# Fitting a minibinder to the strand edge of a thioesterase

The surface this binder covers is an exposed beta strand, with neighbouring helix and loops, on a thioesterase from Litoribrevibacter. The 94-residue minibinder pairs its second strand with that edge and lays its second helix alongside.

Target sequence, possibly one domain of the protein: MHIYRTQVTDQDLDHNHHVNNVVYIQWMQNAAEDHGQTAGIIELSDKDNGTWFVREHNIVYKQPAMPGDEVMIETWIENIKGFQSLRKYEIKRTSDQVLLASAYTNWVYVDKDQGKPKKIPAEFKNMFNCPA

Starting binder: MSRLERDLARLDRAFDELRRAGRESPETLAEIEARLERNRRIIRDGYEILEVLIEAQRRRGLKTAEQRFRPPKPEDGEVQITFEIRIFAADDDQ

A model of the two together, with the target as the first chain:
């Protein structure tokens, strides 16, 4: 499990002082990229001439984030099947551990030149499962 | 009619069904209206999010033909958004 931390800023708010729902998606993308960078997946993907595209995002909004909240995104790879990887997320407020949203992303591994799916290298499974 | 307008109209019709069943629902009319407005906002935000996702994938070099967004349903109780991106249809259009 990978942990990404961020804080709600004024730029995240709409004109009604609510956190814009777009911001949750940006947090998911940042958390996934941070995990991939930290685990060495991005570097190895470049060497394999592969890149990652989103096939599907799903998010369930449970509680609103508030101005000034510190937010913790817990994310992990639940499974890898062929050219697809299922990533899950739990977005929590750090102060009281309230679950703000839950989500998943279906990532597809794609050859950069051909633009077609290619098999996720077997070593990626171990790299995502490394202990924190 | 745009996709946004169709999704909002579908949501409004679903909430009309919910209002008609009001004696069987634990929600007050005020709570139903607040939930409707929250869902309408989520649908509008969903089309904005879809544009952001498309742009991010174009920067990674993906040529896509279709992107889809599935709006929340009033019966779900919780608000969900699903985005589906077809990453291979661009090759079929050549």
């Amino acid at each position: 499990m990978h942990i990404y931390r961020t804080q709600v800023t004024d730029q995240d708010l709409d004109h009604n002082h609510h956190v814009n729902n777009v911001v949750y998606i940006q947090w998911m993308q940042n958390a996934a990229e941070d995990h991939g960078q930290t685990a060495g997946i991005i570097e190895l993907s470049d060497k394999d001439n592969g890149t990652w595209f989103v096939r599907e995002h799903n998010i369930v909004y449970k509680q609103p984030a508030m101005p000034g909240d510190e937010v913790m995104i817990e994310t992990w790879i639940e499974n890898i099947k062929g050219f697809q990887s299922l990533r899950k997320y739990e977005i929590k407020r750090t102060s009281d551990q309230v679950l703000l949203a839950s989500a998943y992303t279906n990532w597809v591994y794609v050859d950069k030149d051909q633009g077609k799916p290619k098999k996720i290298p077997a070593e990626f499974k171990n790299m995502f499962n490394c202990p924190a | 009619m745009s996709r946004l307008e169709r999704d909002l109209a579908r949501l409004d019709r679903a909430f009309d069904e919910l209002r008609r069943a009001g004696r069987e629902s634990p929600e007050t009319l005020a709570e139903i209206e607040a939930r409707l407005e929250r869902n309408r906002r989520i649908i509008r935000d969903g089309y904005e999010i879809l544009e952001v996702l498309i742009e991010a994938q174009r920067r990674r070099g993906l040529k896509t033909a279709e992107q889809r967004f599935r709006p929340p349903k009033p019966e779900d109780g919780e608000v969900q958004i699903t985005f589906e991106i077809r990453i291979f249809a661009a090759d079929d259009d050549q």

Every structure here is a computed model, and every outcome is predicted from such models rather than measured. Each trial edits the incumbent, the best design so far. Edited residues are always the binder's, and target residues are identified as such.

## Trial 1: R60->F and I85->E

What happens with R60->F in the helix and I85->E in the strand? R60 hydrogen-bonds to the target's W52 backbone and rests on its F53, while I85 touches target V54 and pairs with the R55 backbone.

The variant scores far below the incumbent and has no reliable placement. Losing the arginine's bond or putting a charge beside a valine could each be responsible.

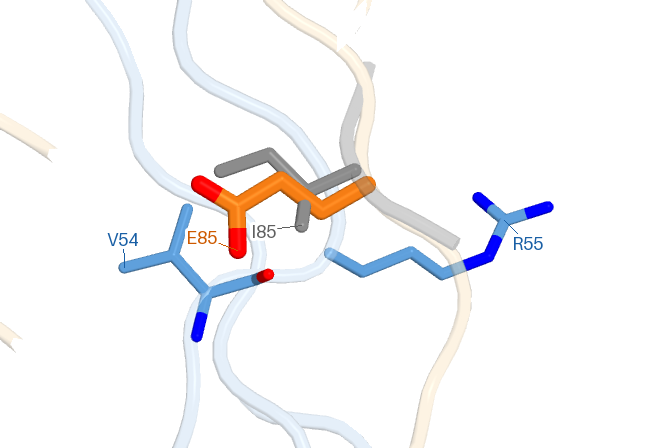
I85->E beside target V54 and R55, with the old side chain gray, the new one orange and target residues blue. Throughout, dashed lines are the polar contacts of just the one model drawn; the text follows the consensus of the predictions, so the two can differ.

## Trial 2: R41->P and I42->M

In the helix, R41 hydrogen-bonds to target H18, and I42 lies against target N21 and Y61. What do R41->P and I42->M do?

They are predicted to be harmless, and the incumbent stays. Methionine keeps the isoleucine's partners, while proline makes no lasting contact, suggesting that the H18 bond is dispensable.

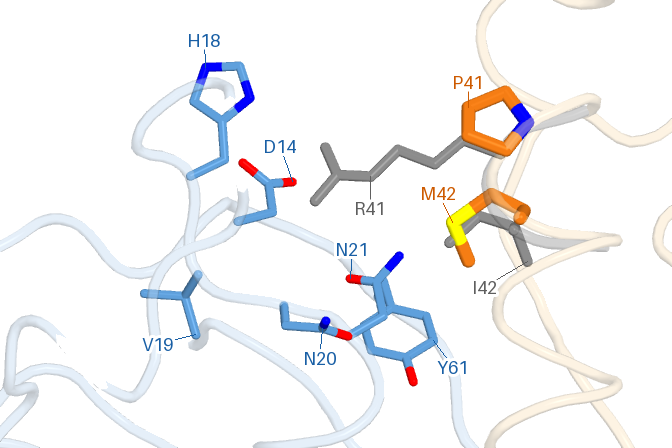
R41->P and I42->M near target H18, N21 and Y61.

## Trial 3: R38->V, F83->L and E84->I

How do R38->V, F83->L and E84->I fare? Helix residue R38 grazes target Y61 and K62. In the strand, F83 meets target H57 through both backbone and side chain, and E84 brushes target R55.

The prediction comes out level, so nothing is kept. L83 retains the backbone bond without the packing, I84 meets target E56, and binder R70 loses its salt bridge to that glutamate. Gains and losses may cancel.

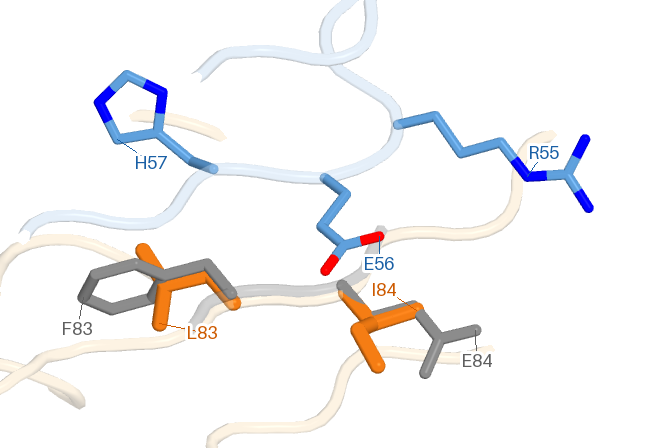
F83->L and E84->I along target R55, E56 and H57.

## Trial 4: E78->L and I81->A

Loop residue E78 touches target V60 and forms a salt bridge with target K62. Strand residue I81 pairs with the target's I59 backbone and leans on its Y61. What follows from E78->L and I81->A?

The variant scores about even with the incumbent, which remains. The V60 contact and backbone bond survive, while the salt bridge and this contact with Y61 disappear, so neither seems essential.

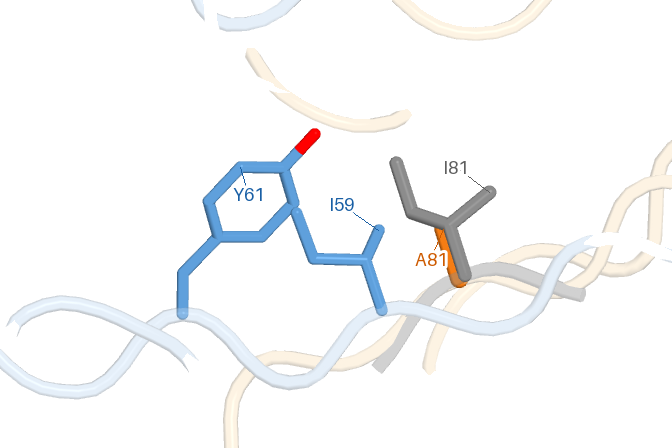
I81->A beside target I59 and Y61.

## Trial 5: L53->I and L62->F

What about L53->I, where the helix meets target H57, together with L62->F, where a loop meets target F53?

The pair is predicted to be harmless but is not adopted. I53 still touches H57, and F62 spreads across target T51, F53 and V110. Binder R60 loses its own contact with F53, so the larger ring may simply trade one contact for another.

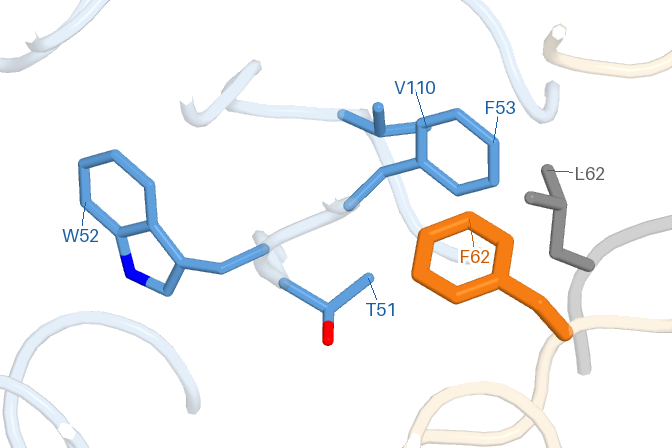
L62->F among target T51, W52, F53 and V110.

## Trial 6: G61->F and L62->V

In that loop, G61 skims target F53 and L62 sits against it. Where do G61->F and L62->V leave the design?

It comes out behind in the prediction, without a dependable bound arrangement. Glycine may permit a turn that phenylalanine resists, or valine may be too short to cover F53.

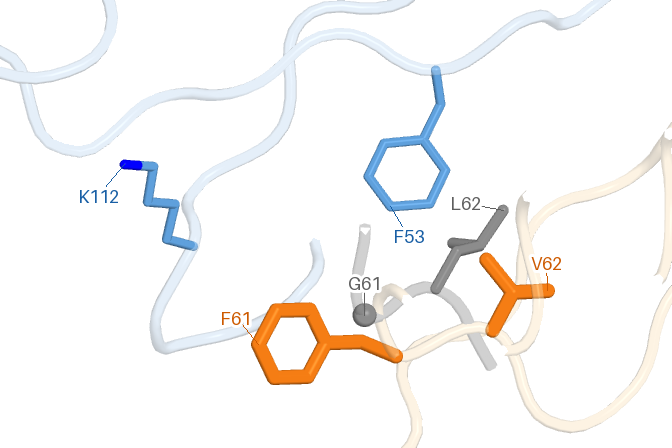
G61->F and L62->V near target F53 and K112.

## Trial 7: R41->I and L53->A

How does the helix respond to R41->I and L53->A? The arginine bonds to target H18, and the leucine covers target H57.

The combination is predicted to be harmful, and the binder's position becomes uncertain. Since the H18 bond was expendable earlier, the likelier cause is alanine leaving a gap that leucine or isoleucine fills.

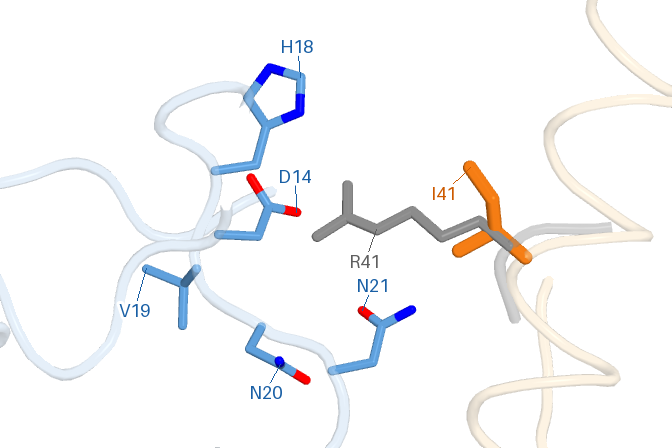
R41->I near target D14, H18 and N21.

## Trial 8: E78->Y and F88->M

In the loops flanking the binder's strand, E78 contacts target V60 and K62, and F88 rests on target K116 and P117. What comes of E78->Y and F88->M?

The prediction hardly moves, and the incumbent stands. Y78 has no regular partner and M88 only grazes target G115. New contacts from binder I85 to target R55 and binder A89 to target K116 may compensate.

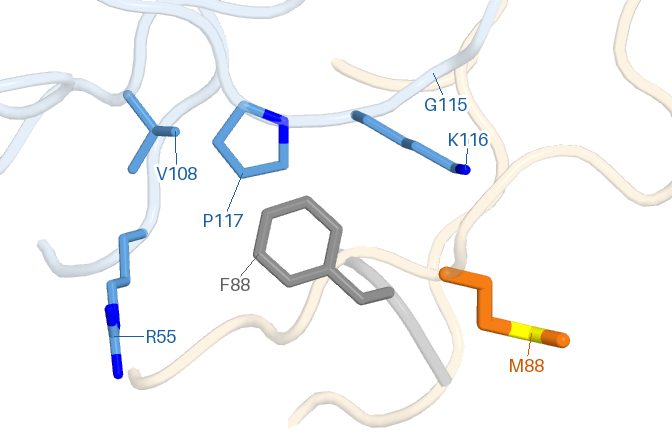
F88->M near target G115, K116 and P117.

## Trial 9: R41->V and I81->V

What is the effect of R41->V and I81->V? R41 bonds to target H18, while I81 pairs with target I59 and touches target Y61.

This variant scores far above the incumbent and replaces it. V41 lightly touches target N21, and V81 keeps the I59 pairing and adds a backbone hydrogen bond to target N58. Valine suits a strand, but contacts also vanish elsewhere, including binder Q80's bond to N58. The contacts do not explain so large a gain, and neither edit can take sole credit.

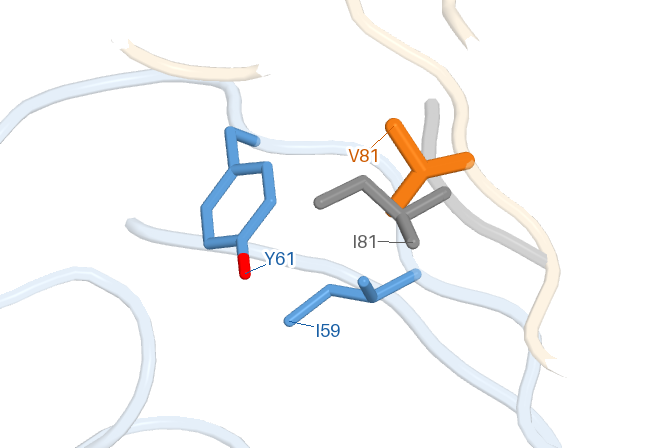
I81->V beside target I59 and Y61.

## Trial 10: I49->Y, L53->Y and V81->L

Helix residue I49 nestles against target V22 and I25, L53 meets target H57, and V81 bonds to target N58 and I59. How do I49->Y, L53->Y and V81->L compare?

They come out far behind in the prediction, with no settled docking. All three side chains grow, and the tyrosines in particular may crowd the helix off the target.

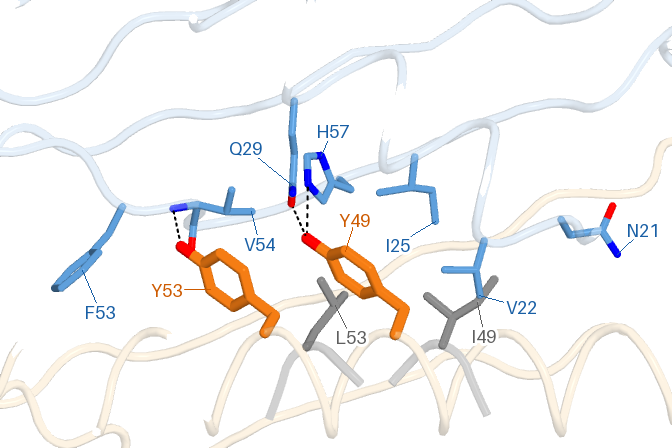
I49->Y and L53->Y facing target V22, I25 and H57.

## Trial 11: I49->L, V52->Q and I87->F

What changes with I49->L, V52->Q and I87->F? I49 touches target V22 and I25. In this incumbent, neither helix residue V52 nor strand residue I87 contacts the target consistently.

The set is predicted to be helpful and is carried forward. L49 keeps the same partners, Q52 stays unengaged, and F87 lies against target F53, R55 and V108, though binder D45 loses contact with target N21. An aromatic ring filling this largely nonpolar patch is a plausible reason, but it is not tested alone.

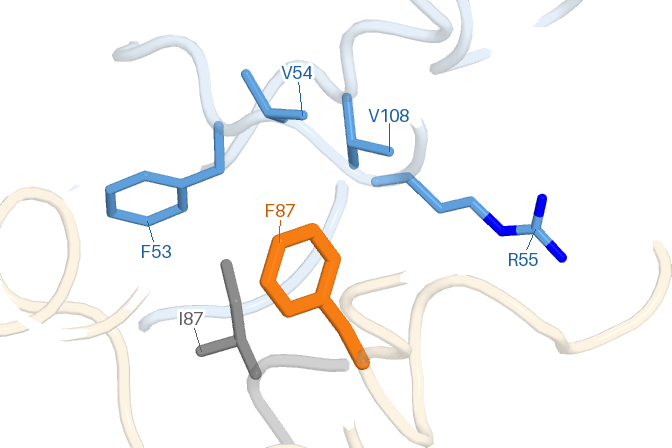
I87->F among target F53, V54, R55 and V108.

## Trial 12: I42->P, Q57->I and R86->W

I42 touches target N21, and strand residue R86 has no regular partner. Helix residue Q57 lies on target F53 and V54 and hydrogen-bonds to the V54 backbone. What do I42->P, Q57->I and R86->W bring?

The design scores far below the incumbent and cannot be placed with confidence. Isoleucine cannot supply the glutamine's hydrogen bond, and proline may distort the helix.

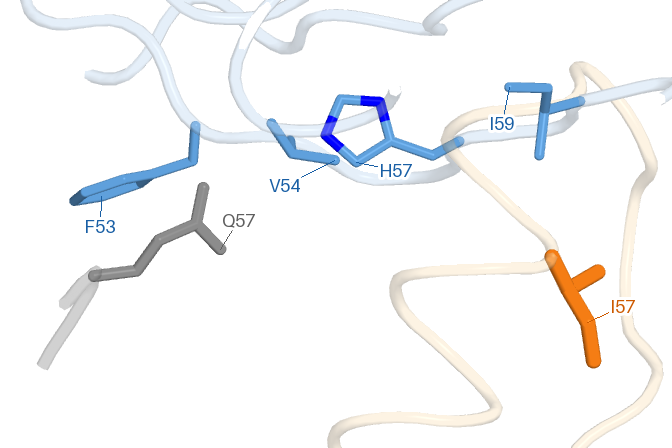
Q57->I near target F53, V54, H57 and I59, with the variant overlaid on the earlier design's pose.

## Trial 13: F83->Q, F87->L and Q94->H

How does the binder take F83->Q, F87->L and Q94->H? F83 contacts target I25 and H57, F87 covers target F53, R55 and V108, and the terminal Q94 brushes the target's own F83.

The edits are predicted to be very harmful, leaving no trustworthy complex. Position 83 accepted leucine earlier, so glutamine's polarity may be the trouble, perhaps compounded by losing the ring at 87.

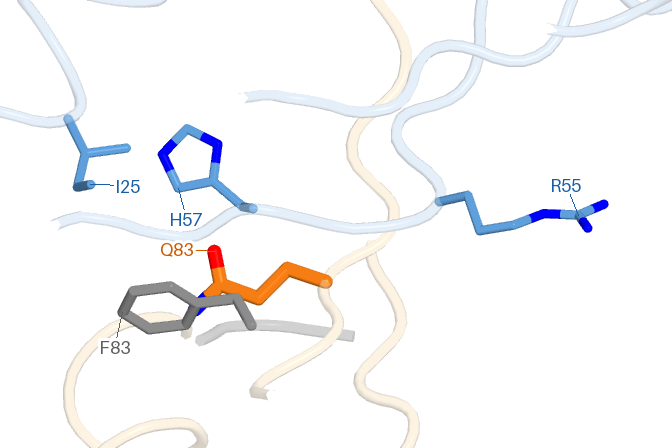
F83->Q beside target I25, R55 and H57.

## Trial 14: Q57->I and R60->L

Q57 and R60 both touch target F53 and bond to the target backbone, at V54 and W52 respectively. R60 also bonds to target T51. What results from Q57->I and R60->L?

The pair falls far behind in the prediction, with no clear binding position. Nonpolar replacements would probably leave those backbone groups covered but without hydrogen-bond partners.

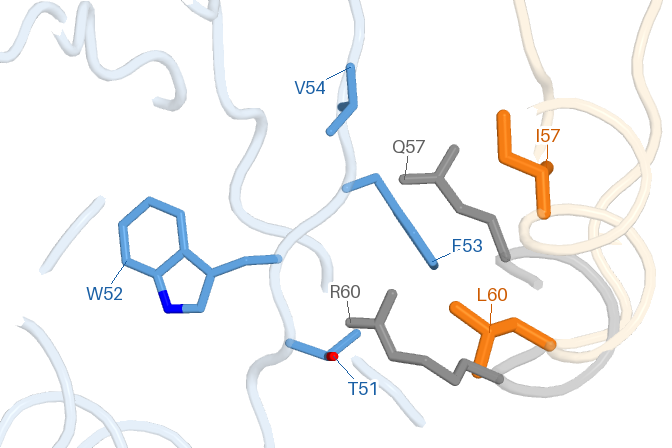
Q57->I and R60->L along target T51, W52, F53 and V54.

## Trial 15: R60->W and D91->Y

And R60->W with D91->Y? R60 engages target T51, W52 and F53, whereas D91, in the tail, has no lasting contact.

The result scores far below the incumbent, and its placement is unresolved. Rigid tryptophan probably cannot reproduce arginine's reach and hydrogen bonds, although the tail edit may contribute.

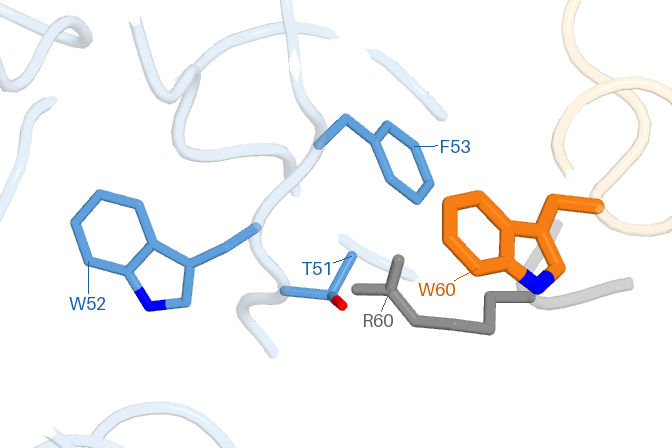
R60->W beside target T51, W52 and F53.

## Trial 16: R38->F, D45->A and V81->E

On the helix, R38 skims target Y61 and D45 touches target V22, while V81 pairs with target I59. What do R38->F, D45->A and V81->E do together?

They are predicted to be strongly harmful, and no convincing arrangement emerges. One possible cause is a charge at position 81, next to the target's I59 and Y61, where it would have to shed water.

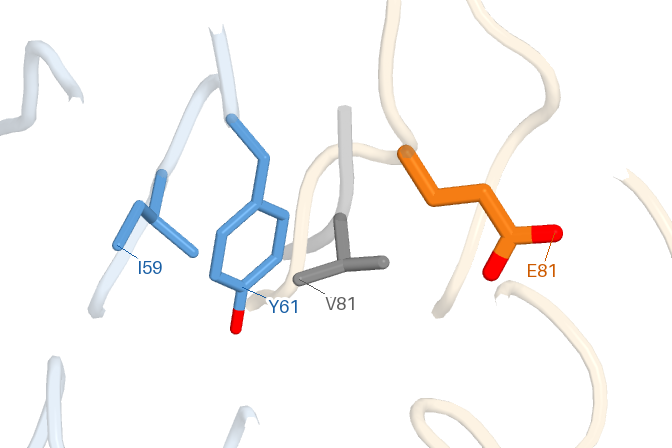
V81->E near target I59 and Y61, with the variant overlaid on the earlier design's pose.

## Trial 17: I54->V and E78->D

Where do I54->V and E78->D lead? Helix residue I54 has no consistent target contact, and E78 touches target V60 and forms a salt bridge with target K62.

The variant comes out ahead in the prediction and becomes the incumbent. D78 keeps both interactions and V54 remains unengaged, so the contacts leave the gain unexplained.

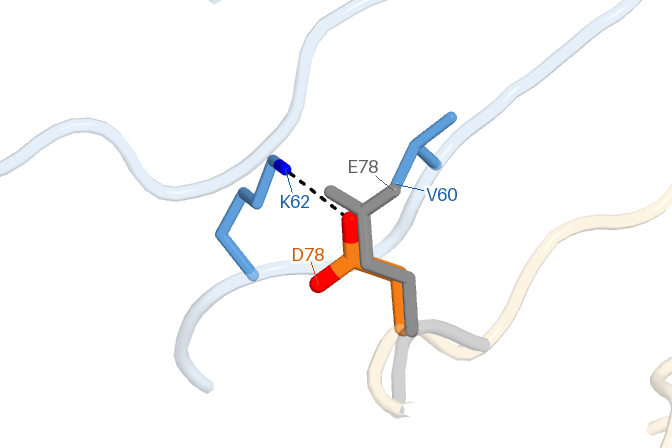
E78->D beside target V60 and K62.

## Trial 18: R60->G, Q80->Y and T82->P

R60 engages target T51, W52 and F53. In the strand, Q80 lies across target N58 and V60, and T82 touches target E56 and bonds to N58. What happens with R60->G, Q80->Y and T82->P?

The variant scores far below the incumbent and lacks a reliable position. Glycine removes the arginine's side chain, and proline is likely to disturb the strand pairing. Either could suffice.

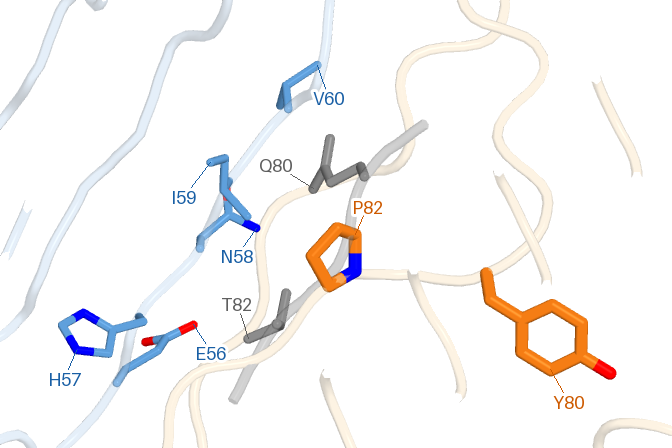
Q80->Y and T82->P along target E56 to V60, with the variant overlaid on the earlier design's pose.

## What this target wants

The best design is the one from trial 17, which scores far above the start and has a confidently predicted interface. It carries R41->V, I49->L, V52->Q, I54->V, E78->D, I81->V and I87->F.

Final binder: MSRLERDLARLDRAFDELRRAGRESPETLAEIEARLERNRVIIRDGYELLEQLVEAQRRRGLKTAEQRFRPPKPEDGDVQVTFEIRFFAADDDQ

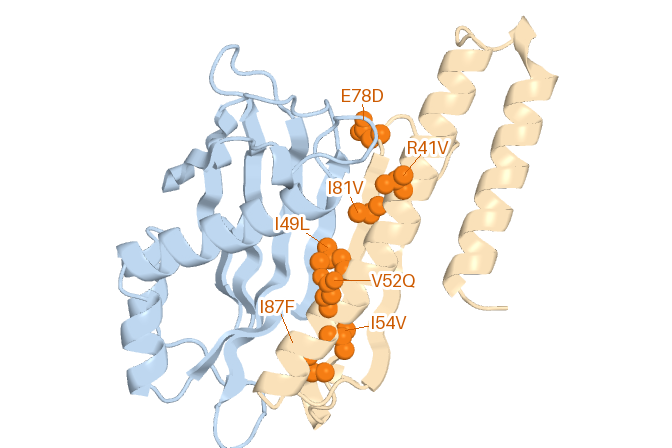
The final complex, with the target pale blue, the binder pale orange and side chains that differ from the start as orange spheres.

The predictions favor an unbroken strand, with binder V79, V81, F83 and I85 pairing backbone to backbone with target Y61, I59, H57 and R55. They favor nonpolar side chains along it, including a compact one at 81 and, probably, an aromatic at 87 against target F53 and V108.

On the helix, they favor medium aliphatic residues at 49 and 53, facing target V22, I25 and H57. They also favor keeping Q57 and R60, whose polar ends reach the target backbone. Positions 41, 78 and 88 are more forgiving, though the best design retains an acid at 78 beside target K62.

Because edits always came in groups, the cautions are inferences. The predictions argue against charged or polar residues at 81, 83 and 85, proline in the paired strand, bulky rings at 49 and 53, alanine at 53, a bulky replacement for G61, and giving up the hydrogen bonds at 57 and 60.